The target was a tail fiber protein from Thetidibacter halocola, and the sequence used may represent a single domain. Its binding site consisted mainly of loops and a short helical stretch.

Target sequence: MESYTGTIWLFGGNFCPVGTLPADGRTIAIQEYTALFSLFGTVYGGDGRTNFNLPNIPGPVDGTRYCVNFLGQYPSRS

Starting nanobody (VHH) sequence: DVQLVESGGGLVQPGGSLRLSCAASESDFSKYPMAWYRQGPGEQRELVAVILTSGRTMYADSVKGRFTISRDNAKNMVYLLMSNLRPEDTAVYYCNRGRGEPWGQGTQVTVSS

A model of the two together, with the target as the first chain:
């Protein structure tokens, strides 16, 4: 399955599994998703004070969608 | 530095209930989501429940409607109330803040007829 927080991956269902969120450009709260914010910042939008955005990546085929891990092993920078 | 101690497991008959507990040493416990994972024999560890800092919960489909995750931020505790248990729920259960390492020792739940 997924291994790292911040991984974006294509799922073959019309939903995103527990531990992930749809990559649909939604605005989410920093206090709820602090690990994800530390990785994405406001690269995809948001005010950077209370909220930030997920990327907006439409699925390539009907019935599929991209999902973003908000849980998972925190990645190390090389 | 973070220590996680799971407890409350045991042997139970199908249809039974158990309440698992997780004590976390993290002083900023209330600022992190908490999650329960499980690992059955020969299987990979899987996520079963998440509780966010707001108290909002999310569940894997396999346990939805049967398991309830909750937290007590004042005591740095997370709980998993498991009801209507099935043999396929047999696993070692782990709590985690959803970032992988460190893992606790887990608590064994065995559901046998």
């Amino acid at each position: 399955m997924e291994s790292y927080t911040g991984t974006i991956w294509l799922f073959g269902g019309n939903f995103c599994p527990v531990g992930t969120l749809p990559a649909d450009g939604r605005t989410i709260a920093i206090q709820e998703y602090t690990a994800l914010f530390s990785l994405f910042g406001t690269v995809y939008g948001g005010d950077g004070r209370t909220n930030f955005n997920l990327p907006n990546i439409p699925g390539p085929v009907d019935g599929t969608r991209y999902c973003v891990n908000f849980l998972g092993q925190y990645p190390s920078r090389s | 530095d973070v220590q996680l101690v799971e407890s409350g497991g045991g042997l139970v008959q199908p249809g039974g209930s158990l309440r698992l507990s997780c004590a976390a040493s993290e002083s900023d416990f209330s600022k992190y989501p908490m999650a329960w994972y499980r690992q059955g024999p020969g299987e990979q560890r899987e996520l079963v429940a998440v509780i966010l800092t707001s108290g909002r919960t999310m569940y894997a489909d396999s346990v939805k409607g049967r398991f309830t995750i909750s937290r007590d931020n004042a005591k740095n505790m997370v709980y998993l109330l498991m009801s209507n248990l099935r043999p396929e729920d047999t696993a070692v259960y782990y709590c985690n803040r959803g970032r992988g390492e460190p893992w606790g020792q887990g608590t064994q739940v065995t559901v046998s007829s």

Residues are numbered sequentially along each chain, not by an antibody scheme. All structures were modelled, and all binding effects were predicted from them rather than measured.

In the starting design, which was the first baseline, binder L47, V50 and M58 covered a hydrophobic patch formed by target V18, F70 and L71. In CDR2, L52 lay against target E32, T53 and S54 hydrogen-bonded to it, and R56 hydrogen-bonded to target Y33. In CDR3, G98 made a backbone-to-backbone hydrogen bond with target G72, and R99 rested on target A35.

The combined CDR3 substitutions G98E, G100L and E101S were predicted to boost binding greatly. E98 kept the backbone bond to target G72, added hydrogen bonds to the target's T34 side chain and T34 and A35 backbone, and lay against target A35 and L71. Where glycine had only grazed the surface, L100 contacted target E2, G72 and Q73 and formed a backbone bond with G72. Binder W103 also gained contact with target E2, while position 101 had no stable partner before or after. Individual contributions could not be separated here, and all three substitutions entered the baseline.

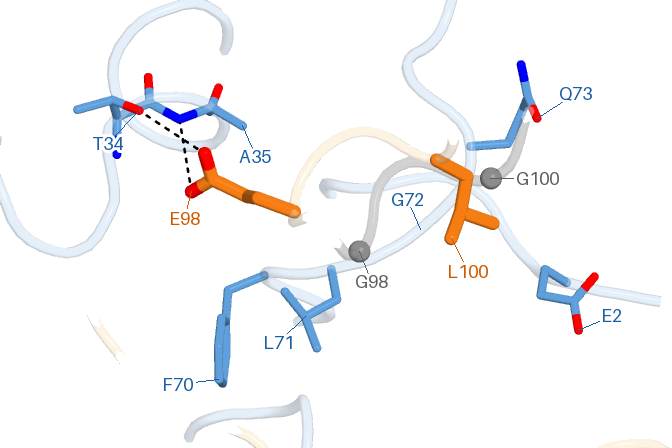
G98E and G100L near target E2, T34, A35, L71 and G72, with old side chains in gray, new ones in orange and target residues in blue. Each close-up shows one of several predicted models, with close polar atoms joined by dashes; the discussion ignores those that don't recur across predictions.

With R99S, computed binding went down sharply. The baseline arginine lay against target A35 and Y74, whereas serine only brushed these residues and G72. The short side chain probably could not cover the same surface.

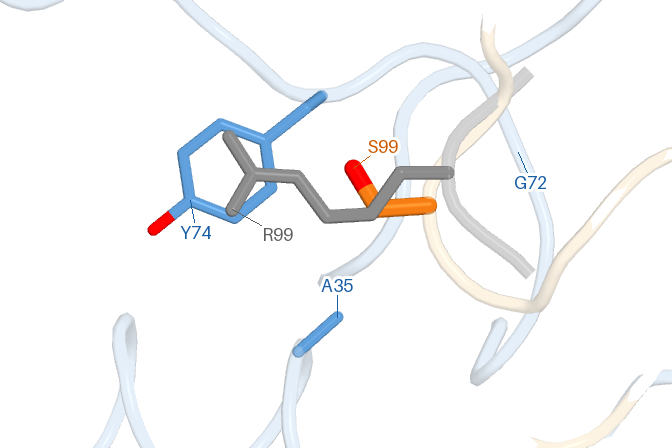
R99S beside target A35, G72 and Y74.

L52F in CDR2 was computed to be favorable. Leucine had contacted only target E32, but phenylalanine also reached Y33 and F70, and binder R56 gained a salt bridge to target E32. The larger, flat ring appeared to suit its aromatic neighbors, and F52 was carried forward.

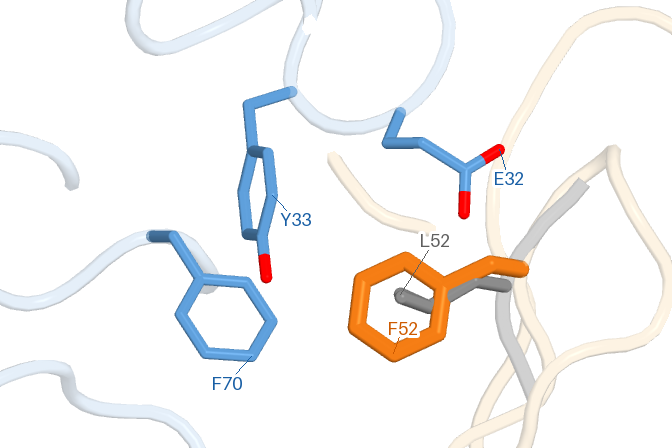
L52F with target E32, Y33 and F70.

S54Y was predicted to diminish binding strongly. Serine had hydrogen-bonded to target E32 through both its backbone and its side chain. Tyrosine instead lay against and hydrogen-bonded to target Q31, and the salt bridge from binder R56 was lost. The new contacts apparently did not compensate for the disrupted polar network around E32.

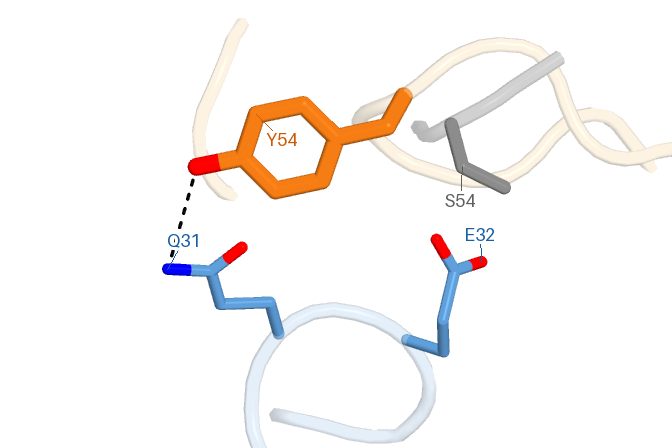
S54Y next to target Q31 and E32.

F52W was computed to be highly unfavorable. Phenylalanine had fitted against target E32, Y33 and F70, but the tryptophan variant could not be placed reliably on the target. The indole may have been too bulky for this space, although no dependable contacts were available to confirm that.

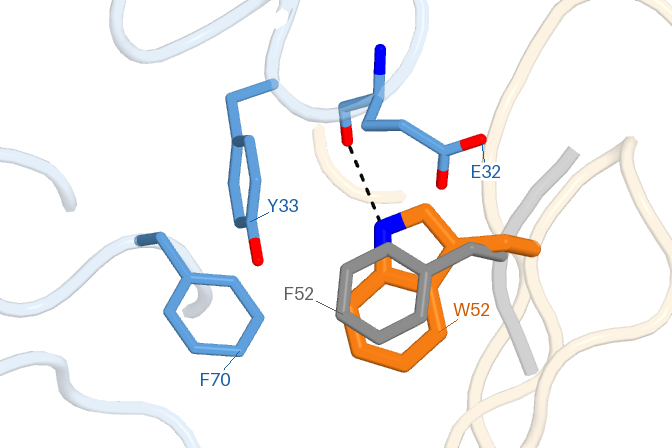
F52W with target E32, Y33 and F70.

When T53M, Y59F and L100I were made together, computed binding went down. M53 replaced threonine's hydrogen bonds to target E32 and the Q31 backbone with packing alone. I100 retained the contacts with target G72 and Q73 but lost E2, and position 59 stayed at the margin of target V18. Binder S54 also lost its backbone bond to target E32, and binder R99 its contact with target A35. The decline could not be assigned to any one substitution.

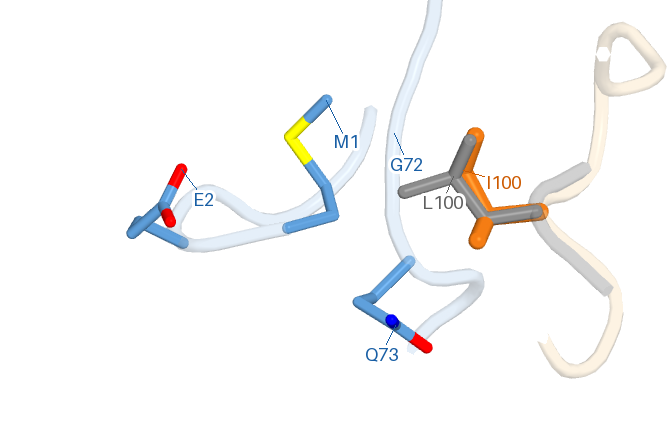
L100I near target M1, E2, G72 and Q73.

E98A was predicted to diminish binding severely, and the variant had no reliable binding mode. Alanine lacks the carboxylate that had hydrogen-bonded to target T34 and A35. Such a group can accept bonds from a hydroxyl and from exposed backbone amides, so glutamate had plausibly anchored CDR3 to this helical stretch.

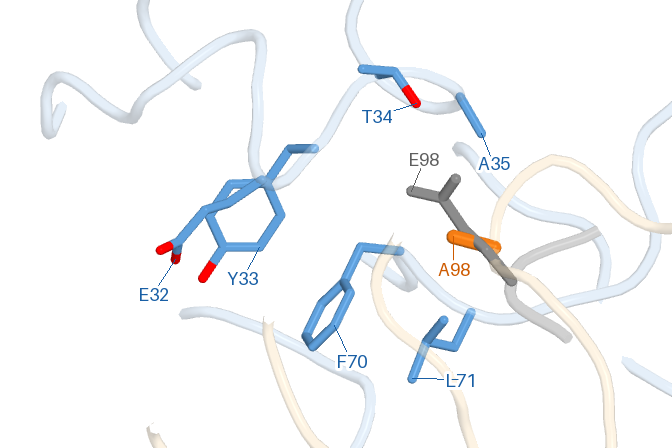
E98A with target T34, A35, L71 and nearby residues.

With T53R, computed binding went up. Threonine's hydrogen bonds to target Q31 and E32 gave way to only glancing contact from arginine, while binder M58 regained a contact with target V18 that had lapsed since the start. These changes did not clearly explain the gain, though a positive charge near the acidic E32 may have helped. R53 joined the baseline.

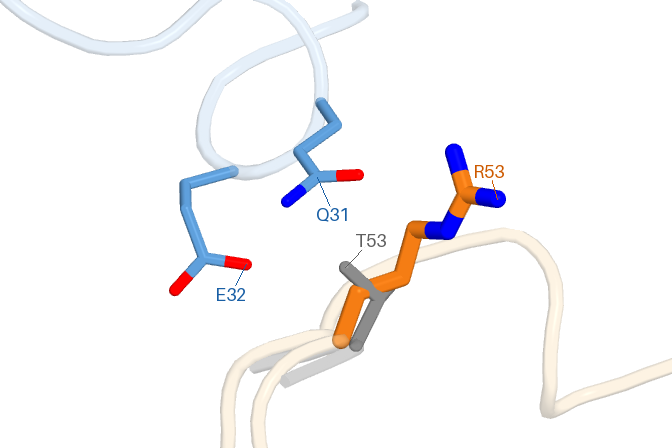
T53R beside target Q31 and E32.

A35L, in the binder's CDR1, was computed to be strongly unfavorable. Leucine pressed against target L71, which alanine had scarcely reached. However, binder V50 lost its own contact with L71, binder L100 lost its backbone bond to target G72, and binder W103 parted from target E2. The added bulk probably kept the surrounding interface from seating closely.

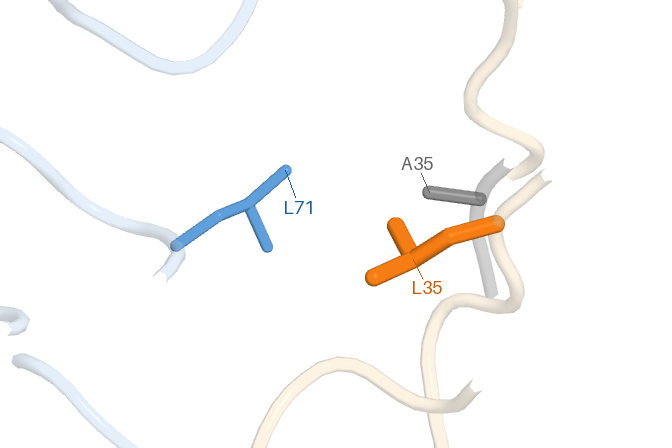
Binder A35L next to target L71.

Computed binding went down steeply for the variant combining V50Y, E98T and R99Y. In the baseline, V50 contacted target L71, E98 bonded to target T34 and A35, and R99 lay along target A35 and Y74. The variant yielded no trustworthy complex, so the effects of adding large rings and shortening the side chain at 98 could not be distinguished.

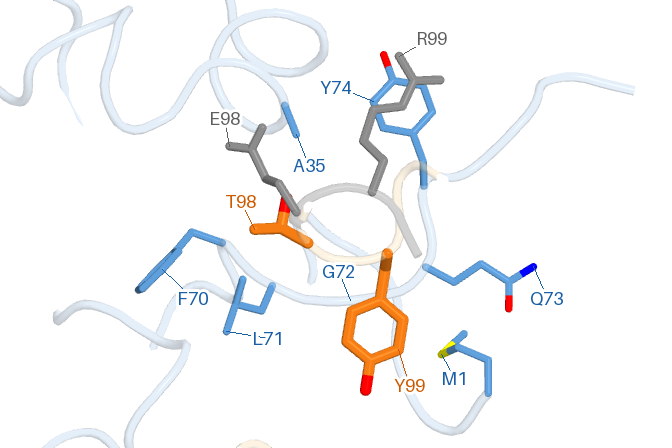
E98T and R99Y near target A35, L71, G72 and Y74.

E98T alone was also predicted to diminish binding greatly, again without a dependable placement. Threonine can form hydrogen bonds, but it is short, branched and uncharged. Together with E98A, this suggested that target T34 and A35 called for the reach or charge of glutamate, and that polarity alone was insufficient.

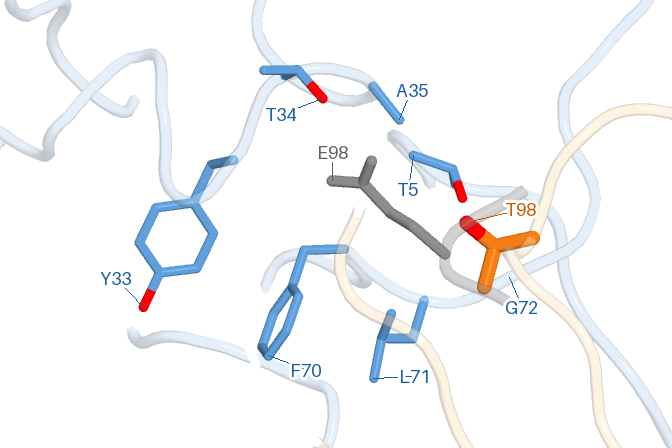
E98T with target T34, A35, L71 and G72.

R53K left computed binding essentially unchanged. Lysine made a backbone hydrogen bond to target E32, which arginine had only skimmed, while a baseline salt bridge between binder framework residue R45 and target E2 was lost. Either long, basic side chain seemed acceptable here, and the baseline kept R53.

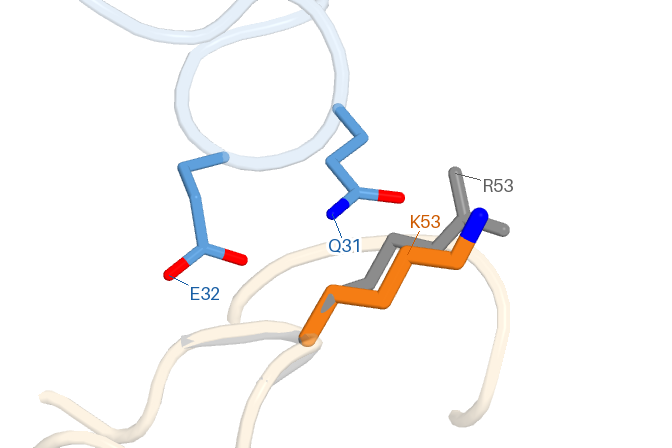
R53K beside target Q31 and E32.

F52W, this time on the baseline containing R53, was again computed to be highly unfavorable. The defined fit of phenylalanine against target E32, Y33 and F70 gave way to an uncertain complex. Changing the adjacent binder residue had evidently not helped to accommodate the larger ring.

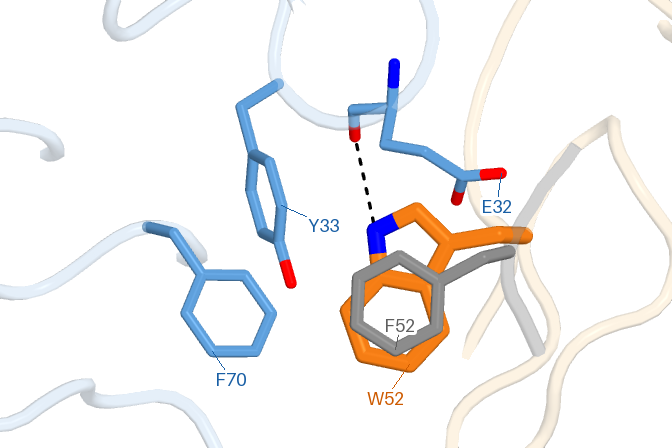
F52W with target E32, Y33 and F70.

R56Y was predicted to diminish binding markedly. Arginine had formed a salt bridge with target E32 and a hydrogen bond with target Y33, whereas tyrosine held no consistent contact. Binder M58 also lost target V18. A neutral ring was probably a poor replacement for a flexible, charged side chain that could engage both the acid and the phenol.

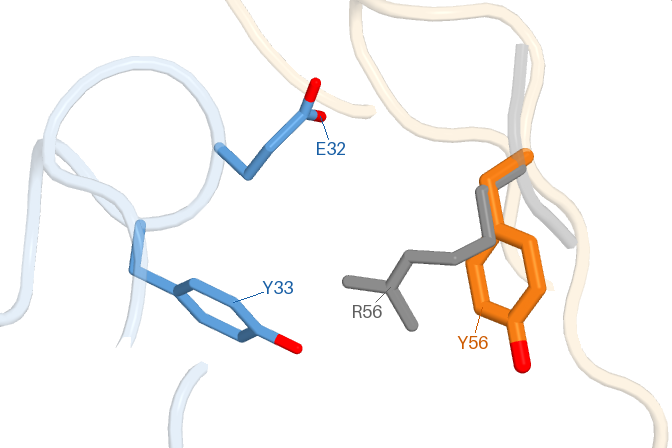
R56Y next to target E32 and Y33.

With F52I, computed binding went down sharply. Isoleucine made only marginal contact with target E32, Y33 and F70, and binder R56 lost its salt bridge to E32, although binder V50 gained contact with target F70. Since leucine and tryptophan had also fared worse than phenylalanine, shape and size appeared to matter here beyond hydrophobicity.

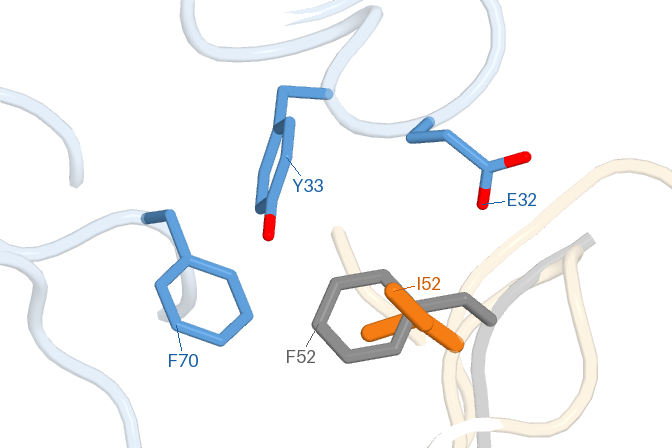
F52I with target E32, Y33 and F70.

The combination of V50I, F52S and E98Y was computed to be very unfavorable, and its position on the target was unresolved. It enlarged the residue facing target L71, removed the ring beside target Y33 and F70, and replaced the carboxylate at target T34 and A35. Earlier single substitutions made positions 52 and 98 likely contributors, but the effect of V50I remained unknown.

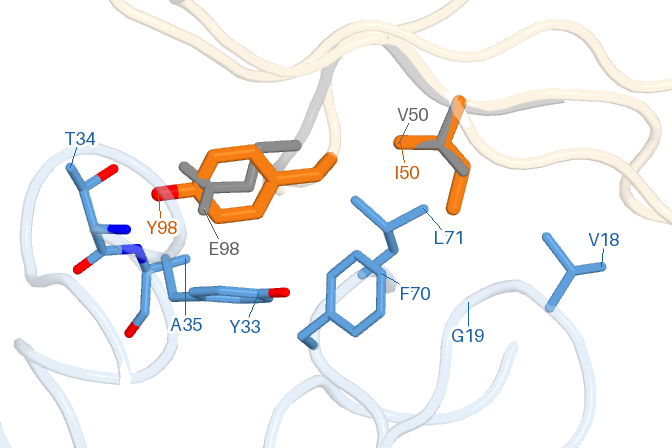
E98Y and V50I, overlaid on the baseline pose, near target V18, T34, A35, F70 and L71.

P33S, V50E and F52N together were predicted to diminish binding severely. No credible binding mode emerged. Binder P33 had been peripheral to target E32, while V50 and F52 had covered target L71, Y33 and F70. Charged or polar groups would be expected to suit that largely nonpolar surface poorly, but no substitution was isolated.

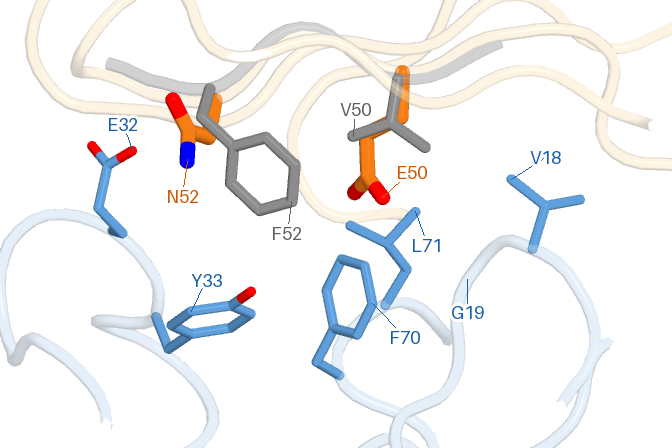
F52N and V50E, overlaid on the baseline pose, near target V18, E32, Y33, F70 and L71.

R99I was computed to be unfavorable. Isoleucine lay against target A35 and Y74 just as arginine had, so the contacts did not explain the decline. The penalty was smaller than for serine, consistent with side-chain bulk supplying part of arginine's contribution.

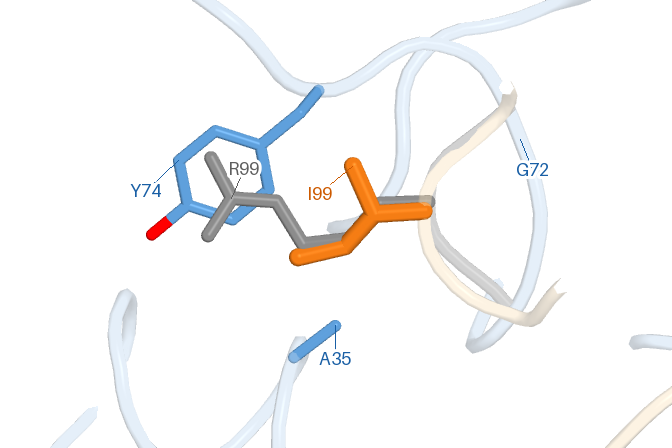
R99I beside target A35, G72 and Y74.

Computed binding went down with R56H. Histidine kept neither the salt bridge to target E32 nor the hydrogen bond to target Y33, and binder M58 again lost target V18. Although less costly than tyrosine, this shorter and mostly neutral residue likewise pointed to a need for arginine's length and charge.

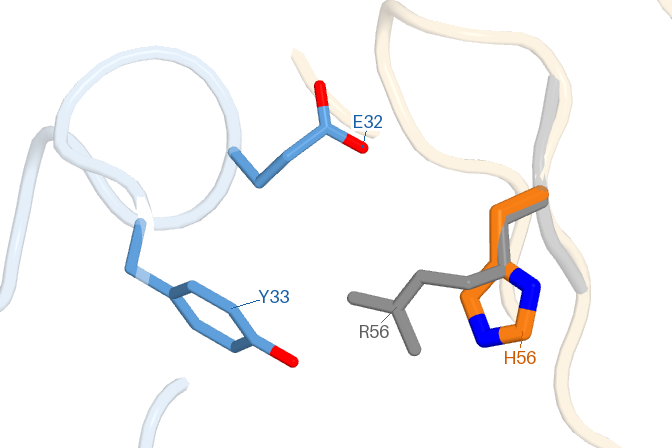
R56H next to target E32 and Y33.

The best design overall was the baseline established by T53R, carrying L52F, T53R, G98E, G100L and E101S. Its predicted binding was far better than that of the starting nanobody, and its interface was modelled with confidence.

Final sequence: DVQLVESGGGLVQPGGSLRLSCAASESDFSKYPMAWYRQGPGEQRELVAVIFRSGRTMYADSVKGRFTISRDNAKNMVYLLMSNLRPEDTAVYYCNRERLSPWGQGTQVTVSS

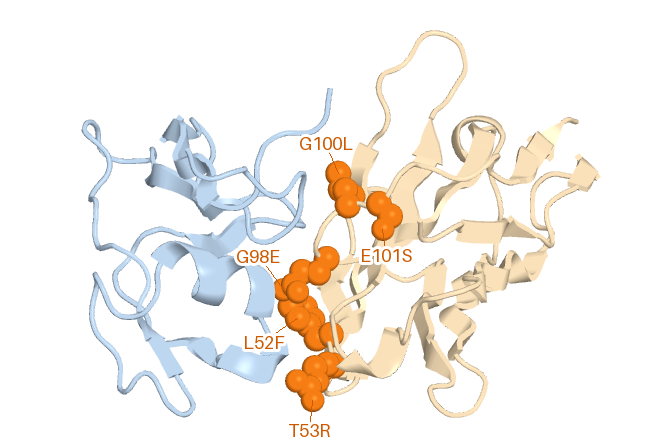
The whole final complex, with the target in pale blue, the binder in pale orange and the substituted side chains as orange spheres.

Overall, the predictions favored a binder that engaged the target's helical stretch with polar groups while covering the adjacent loops. In CDR3, this meant glutamate at 98 for target T34 and A35, arginine at 99 along target A35 and Y74, and backbone bonds to target G72. Leucine at 100 belonged to this arrangement but was never tested alone. In CDR2, they favored phenylalanine at 52 against target Y33 and F70, with a basic residue at 53, a small hydrogen-bonding serine at 54 and arginine at 56 around target E32. Nonpolar binder residues L47, V50 and M58 covered the target's V18, F70 and L71 patch. The predictions argued against added bulk at binder positions 35 and 54, a larger ring or an aliphatic side chain at 52, and replacement of the long, charged residues at 56, 98 and 99.